Side-chain replacements in a minibinder against an LSM domain-containing protein

The target was an LSM domain-containing protein from Bacillota.

Target sequence: MRREDLEERLDTEVTVTLFDGSEYTGVLRQCGTDYVRDNDNLFLVGRKYYFVEMDYGISCIFRCSHVKRCKYTGGAG

Starting binder sequence: HFDLEKIADELYNIVKSKYPKGRIVQIIERLPKQYRIIFLVIYRDKKSGKIKHLAVVVDLLPETGEILMIFVIKGLDAIIHFFQ

Predicted starting complex, target first:
Amino acid sequence: MRREDLEERLDTEVTVTLFDGSEYTGVLRQCGTDYVRDNDNLFLVGRKYYFVEMDYGISCIFRCSHVKRCKYTGGAG
Amino acid sequence: HFDLEKIADELYNIVKSKYPKGRIVQIIERLPKQYRIIFLVIYRDKKSGKIKHLAVVVDLLPETGEILMIFVIKGLDAIIHFFQ
Repeated sequence: MRREDLEERLDTEVTVTLFDGSEYTGVLRQCGTDYVRDNDNLFLVGRKYYFVEMDYGISCIFRCSHVKRCKYTGGAG
Repeated sequence: HFDLEKIADELYNIVKSKYPKGRIVQIIERLPKQYRIIFLVIYRDKKSGKIKHLAVVVDLLPETGEILMIFVIKGLDAIIHFFQ
């Protein structure tokens, strides 16, 4: 997925489908930003990486190039 | 070609630099579609003074060693949920 298209969905609840077929739902954030500075220190990954914060205190980190599809979930429940 | 043990050692050093007084258990698994390096971290949280648990899970492509995914899992309940 293009970086610019993914970044339009930052700070919103999304369902991300990765190219391995896995799906993750949560608020989309970008690594290497002020909001996530403490989390970024674990792995030295920068702005080409993104993550979703899921339920249960789990974060899934991936590159935009690994994203097949990213849909708004918008709390539509 | 890549050296899984070298990658695991490099990642361990990063985790240890973040949690220098923490206890870190490293587990390496070769799964059908990825290699997995797991760091289980027990540390004293400076803010609360309480013992906390963290897991870091790094999935690698078996052919190249590229990072596919990283999971950061905060808290014992979340760790149990992730691995069940």

All structures and binding outcomes described here were predicted by computation, and none was measured.

The first trial applied L11Y and F82M to the starting binder, the initial template. L11, in helix 1, had no consistent target contact, while F82, in helix 2, rested against target I58. Predicted binding was far weaker, and the pair was discarded. The variant could not be placed reliably on the target. A bulky tyrosine may have crowded helix 1, or methionine may have covered target I58 less well, but the effects could not be separated.

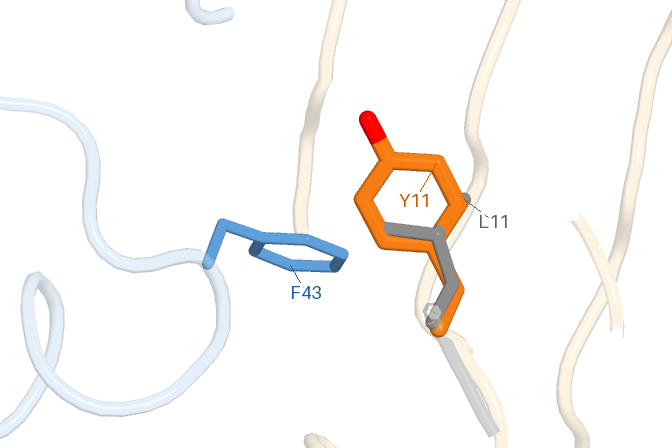
L11Y overlaid on the template's pose near target F43, with the old side chain gray, the new one orange and target residues blue. Dashes in these pictures mark polar contacts in a single prediction; the text goes by what most predictions agree on, which may be fewer bonds.

The second trial made A78G in helix 2, where the alanine methyl group lay against target Y56. Predicted affinity increased greatly, and this variant became the template. G78 only grazed target Y56 and I58, so added contact did not explain the gain. Removing the methyl group may have relieved crowding and let the helix settle more comfortably beside the tyrosine ring.

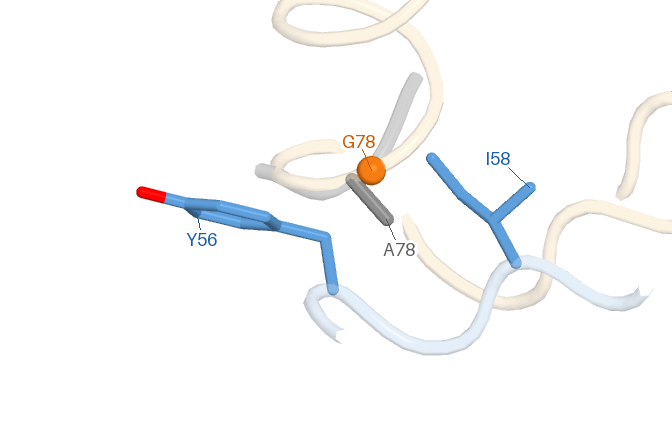
A78G with target Y56 and I58.

In the third trial, F71S replaced a strand 4 phenylalanine that lay against target Y24 and C60. The predicted effect was strongly negative, and F71 was retained. Serine made only marginal contact with target S59 and C60, and binder M69 lost its packing against target L18 and C60. The aromatic ring probably covered a largely nonpolar patch and supported its neighbor, which a small polar side chain could not do.

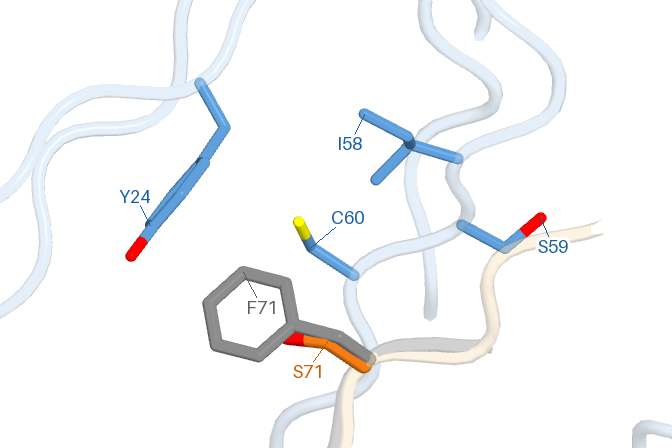
F71S with target Y24, I58, S59 and C60.

The fourth trial combined K18N in helix 1 with M69R in strand 4. K18 had only brushed target D40, whereas M69 lay across target L18, Y24 and C60. Predicted binding was stronger, and both replacements joined A78G in the template. N18 rested against target F43. R69 kept the methionine's packing partners and added a salt bridge to target D20 and hydrogen bonds to target S22 and Y24, although binder L68 lost a backbone hydrogen bond to target H66. Arginine plausibly suited this site because its aliphatic stem covered the nonpolar surface while its charged tip reached the polar rim. Neither replacement was tested alone, however, so the gain belonged to the pair.

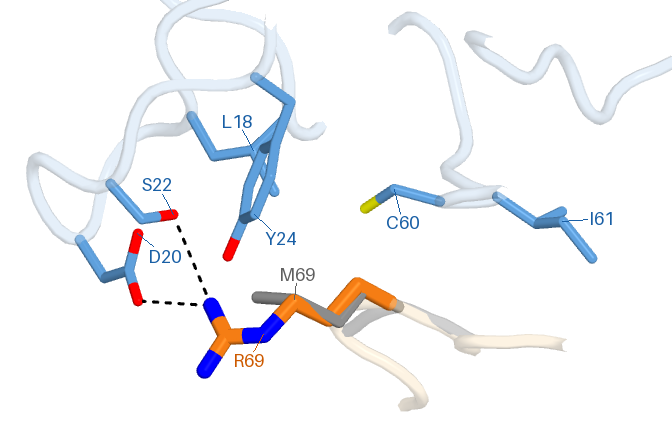
M69R with target L18, D20, S22, Y24, C60 and I61.

The fifth trial paired I42T in strand 2 with H81R in helix 2. I42 had no persistent target contact, and H81 leaned on target Y56. Predicted affinity was about the same, so the template was kept. T42 remained out of contact, while R81 packed against target Y56 and formed a hydrogen bond to it. That bond may have offered little advantage over bonding to water.

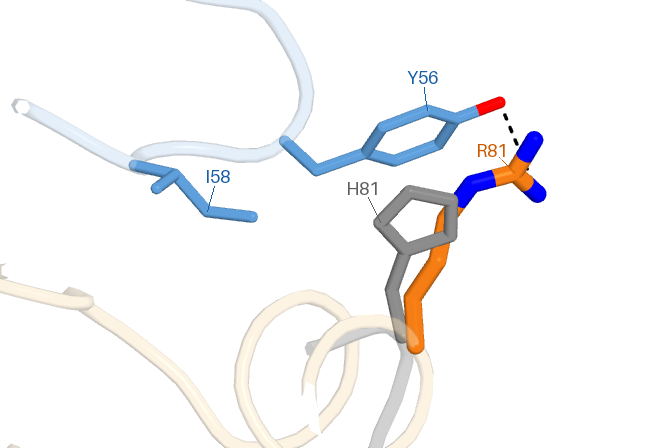
H81R with target Y56 and I58.

L11V, in the sixth trial, shortened a helix 1 leucine that just reached target F43 in the template. The predicted effect was neutral, and L11 stayed. Valine had no regular contact with the target, suggesting that the leucine's glancing contact had contributed little.

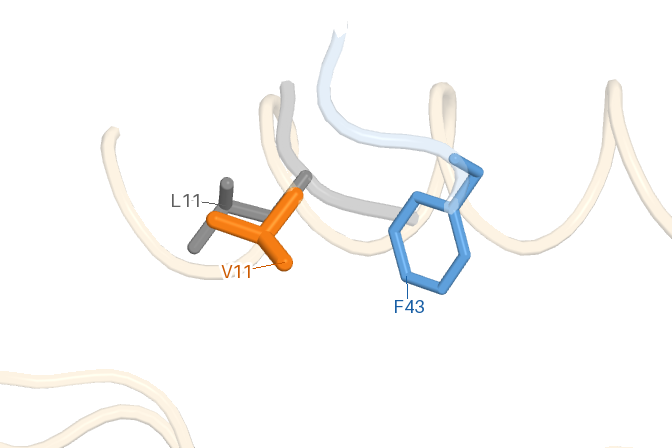
L11V with target F43.

The seventh trial introduced I70V and I73T in strand 4. I70 touched target F43 and I61 and shared a backbone hydrogen bond with the latter, while I73 lay against target I58. Predicted binding was essentially unchanged, and neither replacement was adopted. Those contacts all persisted, V70 also reached target L44, and binder K74 gained packing and a salt bridge with target D40. Valine and threonine are β-branched like isoleucine, which probably helped preserve the strand.

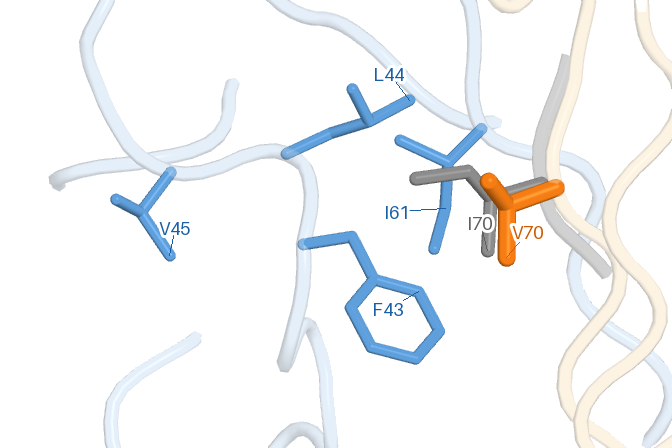
I70V with target F43, L44, V45 and I61.

In the eighth trial, Y19F removed the hydroxyl from a loop tyrosine that skimmed target D40. No clear change in predicted affinity followed, and the template stood. F19 had no lasting target contact, while binder K74 again formed a salt bridge with target D40. Neither the hydroxyl nor that ion pair appeared to matter much.

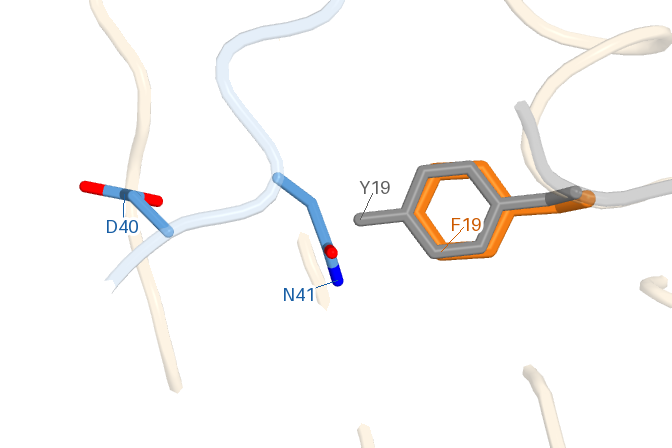
Y19F with target D40 and N41.

The ninth trial tested D77E at a helix 2 position without a stable target contact. Predicted binding was comparable to that of the template, which was retained. The longer glutamate reached target Y56, but a flexible, charged side chain presumably gained little from lying against the ring.

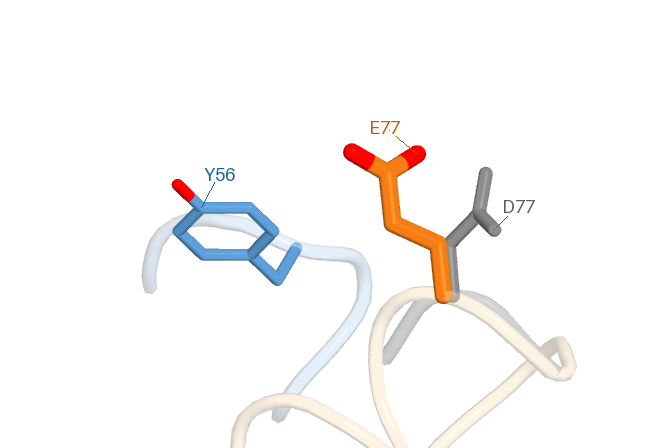
D77E with target Y56.

The tenth trial made I67V in a binder loop, where isoleucine lightly touched target Y49 and H66. The predicted effect was negligible, and the replacement was not carried forward. V67 formed a backbone hydrogen bond to target H66, and binder Y19 came to rest on target F43. These may have been minor rearrangements at the margins of the interface.

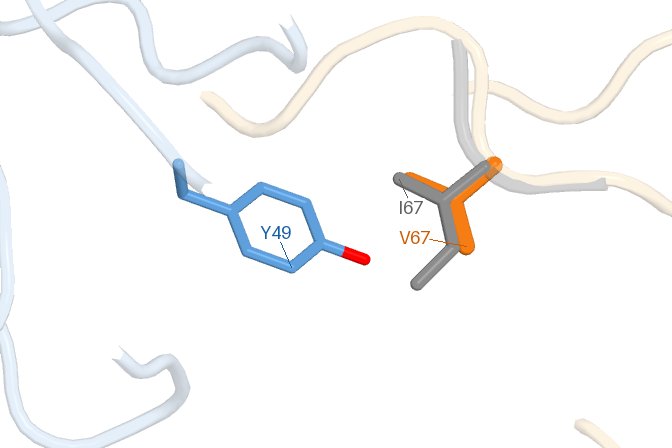
I67V with target Y49.

In the eleventh trial, I67L was combined with K74H. I67 lay just within reach of target Y49 and H66, while K74, in strand 4, packed against target N41 and paired through its backbone with target G57. Predicted affinity held level, leaving the template in place. L67 packed against target Y49, and H74 kept the backbone bond but lost the contact with target N41. The backbone may have mattered more than the side chain at position 74, although the replacements could also have offset each other.

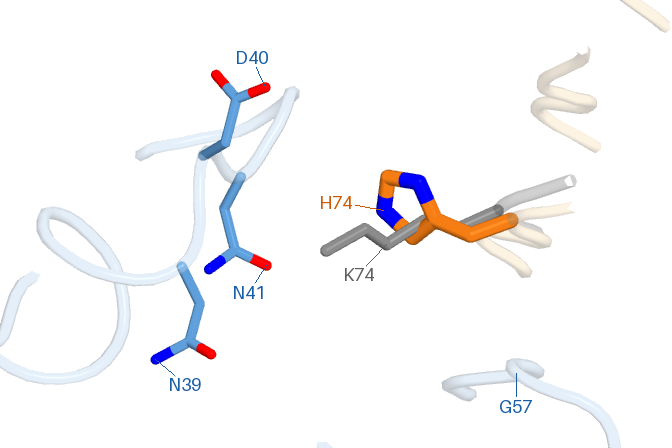
K74H with target N39, D40, N41 and G57.

The twelfth trial, H81V, exchanged the helix 2 histidine lying against target Y56. Predicted binding was neither clearly stronger nor weaker, and H81 was kept. Valine packed against the same tyrosine, suggesting that this contact did not require a ring or a polar group.

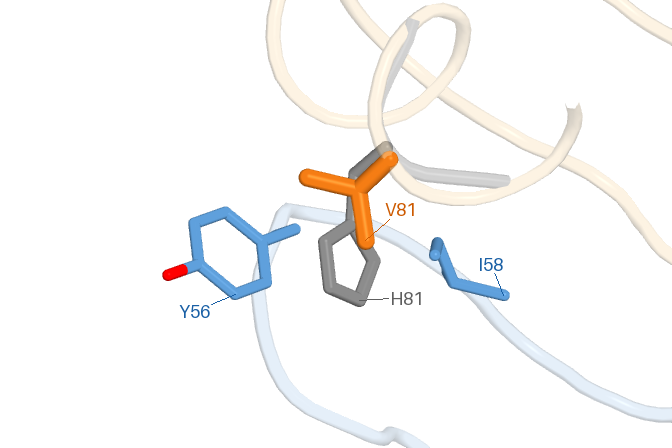
H81V with target Y56 and I58.

The thirteenth trial made H81R alone, again replacing the histidine beside target Y56. There was little predicted effect, and the template was unaltered. Arginine lay against the tyrosine, this time without the hydrogen bond. Since histidine, valine and arginine all served similarly, the position probably needed no precise fit.

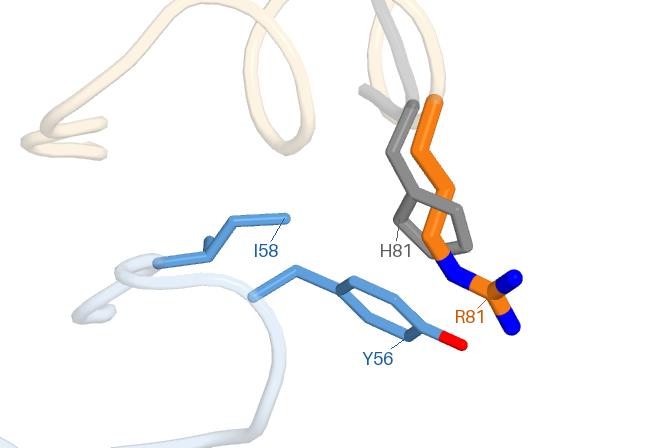
H81R as a single replacement, with target Y56 and I58.

In the fourteenth trial, I14F enlarged a helix 1 residue that rested on target F43. Predicted affinity remained about level, and I14 was retained. The phenylalanine gave up that contact and only brushed target L42 and V45. Other binder residues around target F43 may have covered it well enough to make the loss unimportant.

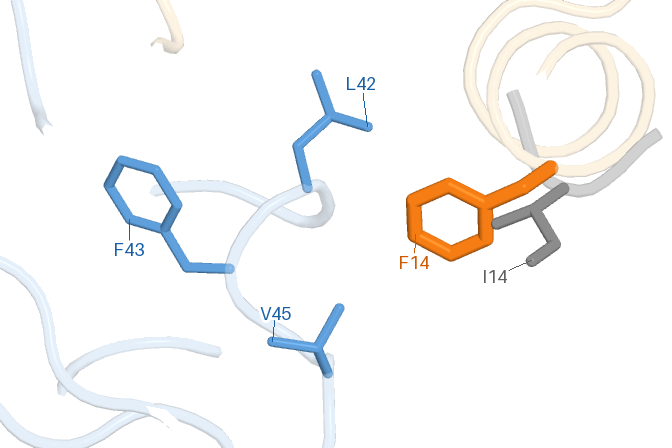
I14F with target L42, F43 and V45.

The fifteenth trial introduced N18R, replacing the helix 1 asparagine that contacted target F43. The variant roughly matched the template in predicted binding and was not adopted. R18 also lay against target F43, and binder K74 formed a salt bridge with target D40. Asparagine therefore seemed not to be specifically required, which hinted, without proof, that M69R had contributed more in the fourth trial.

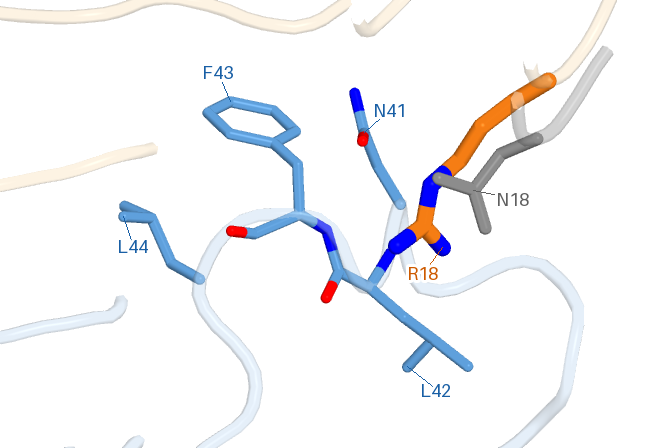
N18R with target N41, L42, F43 and L44.

I67Q, in the sixteenth trial, placed a polar side chain where the loop isoleucine had grazed target Y49 and H66. The predicted effect was neutral, so I67 remained. Q67 made a backbone hydrogen bond to target H66, and binder L68 gained contact with target L18. The similar results with valine, leucine and glutamine suggested a permissive loop position.

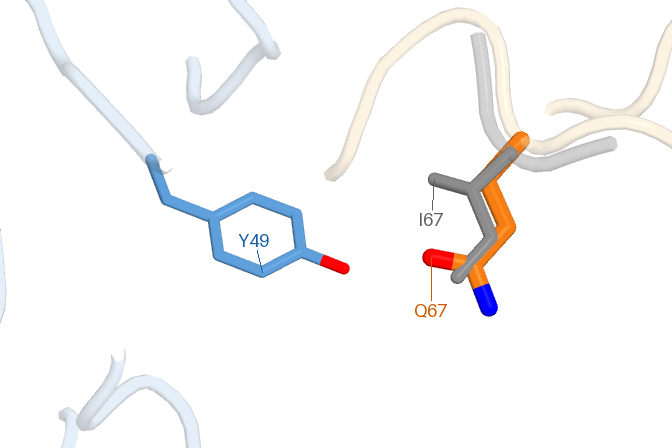
I67Q with target Y49.

The seventeenth trial made V72T in strand 4, where valine touched target N41 and shared a backbone hydrogen bond with target S59. Predicted affinity scarcely moved, and the template was kept. Threonine preserved both interactions, and binder Y19 gained packing against target F43. Its close resemblance to valine in shape probably accounted for the tolerance.

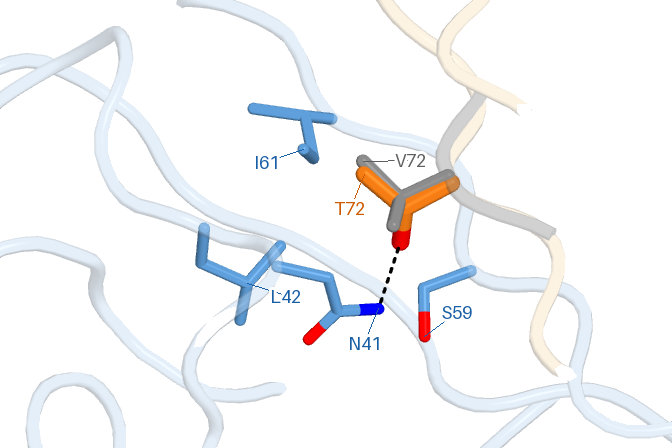
V72T with target N41, L42, S59 and I61.

The best design overall was the template established in the fourth trial, carrying K18N, M69R and A78G. Its predicted binding was far stronger than that of the starting binder, and its interface was modelled with confidence.

Final binder sequence: HFDLEKIADELYNIVKSNYPKGRIVQIIERLPKQYRIIFLVIYRDKKSGKIKHLAVVVDLLPETGEILRIFVIKGLDGIIHFFQ

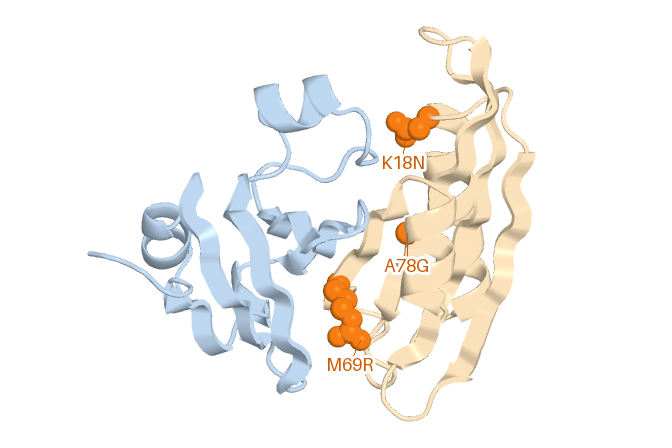
The final complex, with the target pale blue, the binder pale orange and side chains that differ from the start shown as orange spheres.

Taken together, the predictions favored a binder whose strand 4 paired with the target, through backbone hydrogen bonds from binder positions 70, 72 and 74 to target I61, S59 and G57, respectively. Along that strand they favored a large hydrophobic ring at position 71, against target Y24 and C60, and accepted the β-branched residues tried at 70, 72 and 73. Arginine at 69, introduced together with asparagine at 18, combined nonpolar packing with polar bonds to target D20, S22 and Y24. In helix 2, glycine was strongly preferred to alanine at 78, beside target Y56, while binder H81 and F82 covered target Y56 and I58. Binder I14, V15 and N18 gathered around target F43, and binder E66 formed a salt bridge with target R63, although V15 and E66 were never varied.

The predictions argued against a small polar residue at binder position 71, against restoring the methyl group at 78, and against combining tyrosine at 11 with methionine at 82. They were largely indifferent to the alternatives tried at positions 14, 19, 67, 77 and 81, and extra contacts with target D40, Y56 or H66 brought no clear increase in predicted affinity.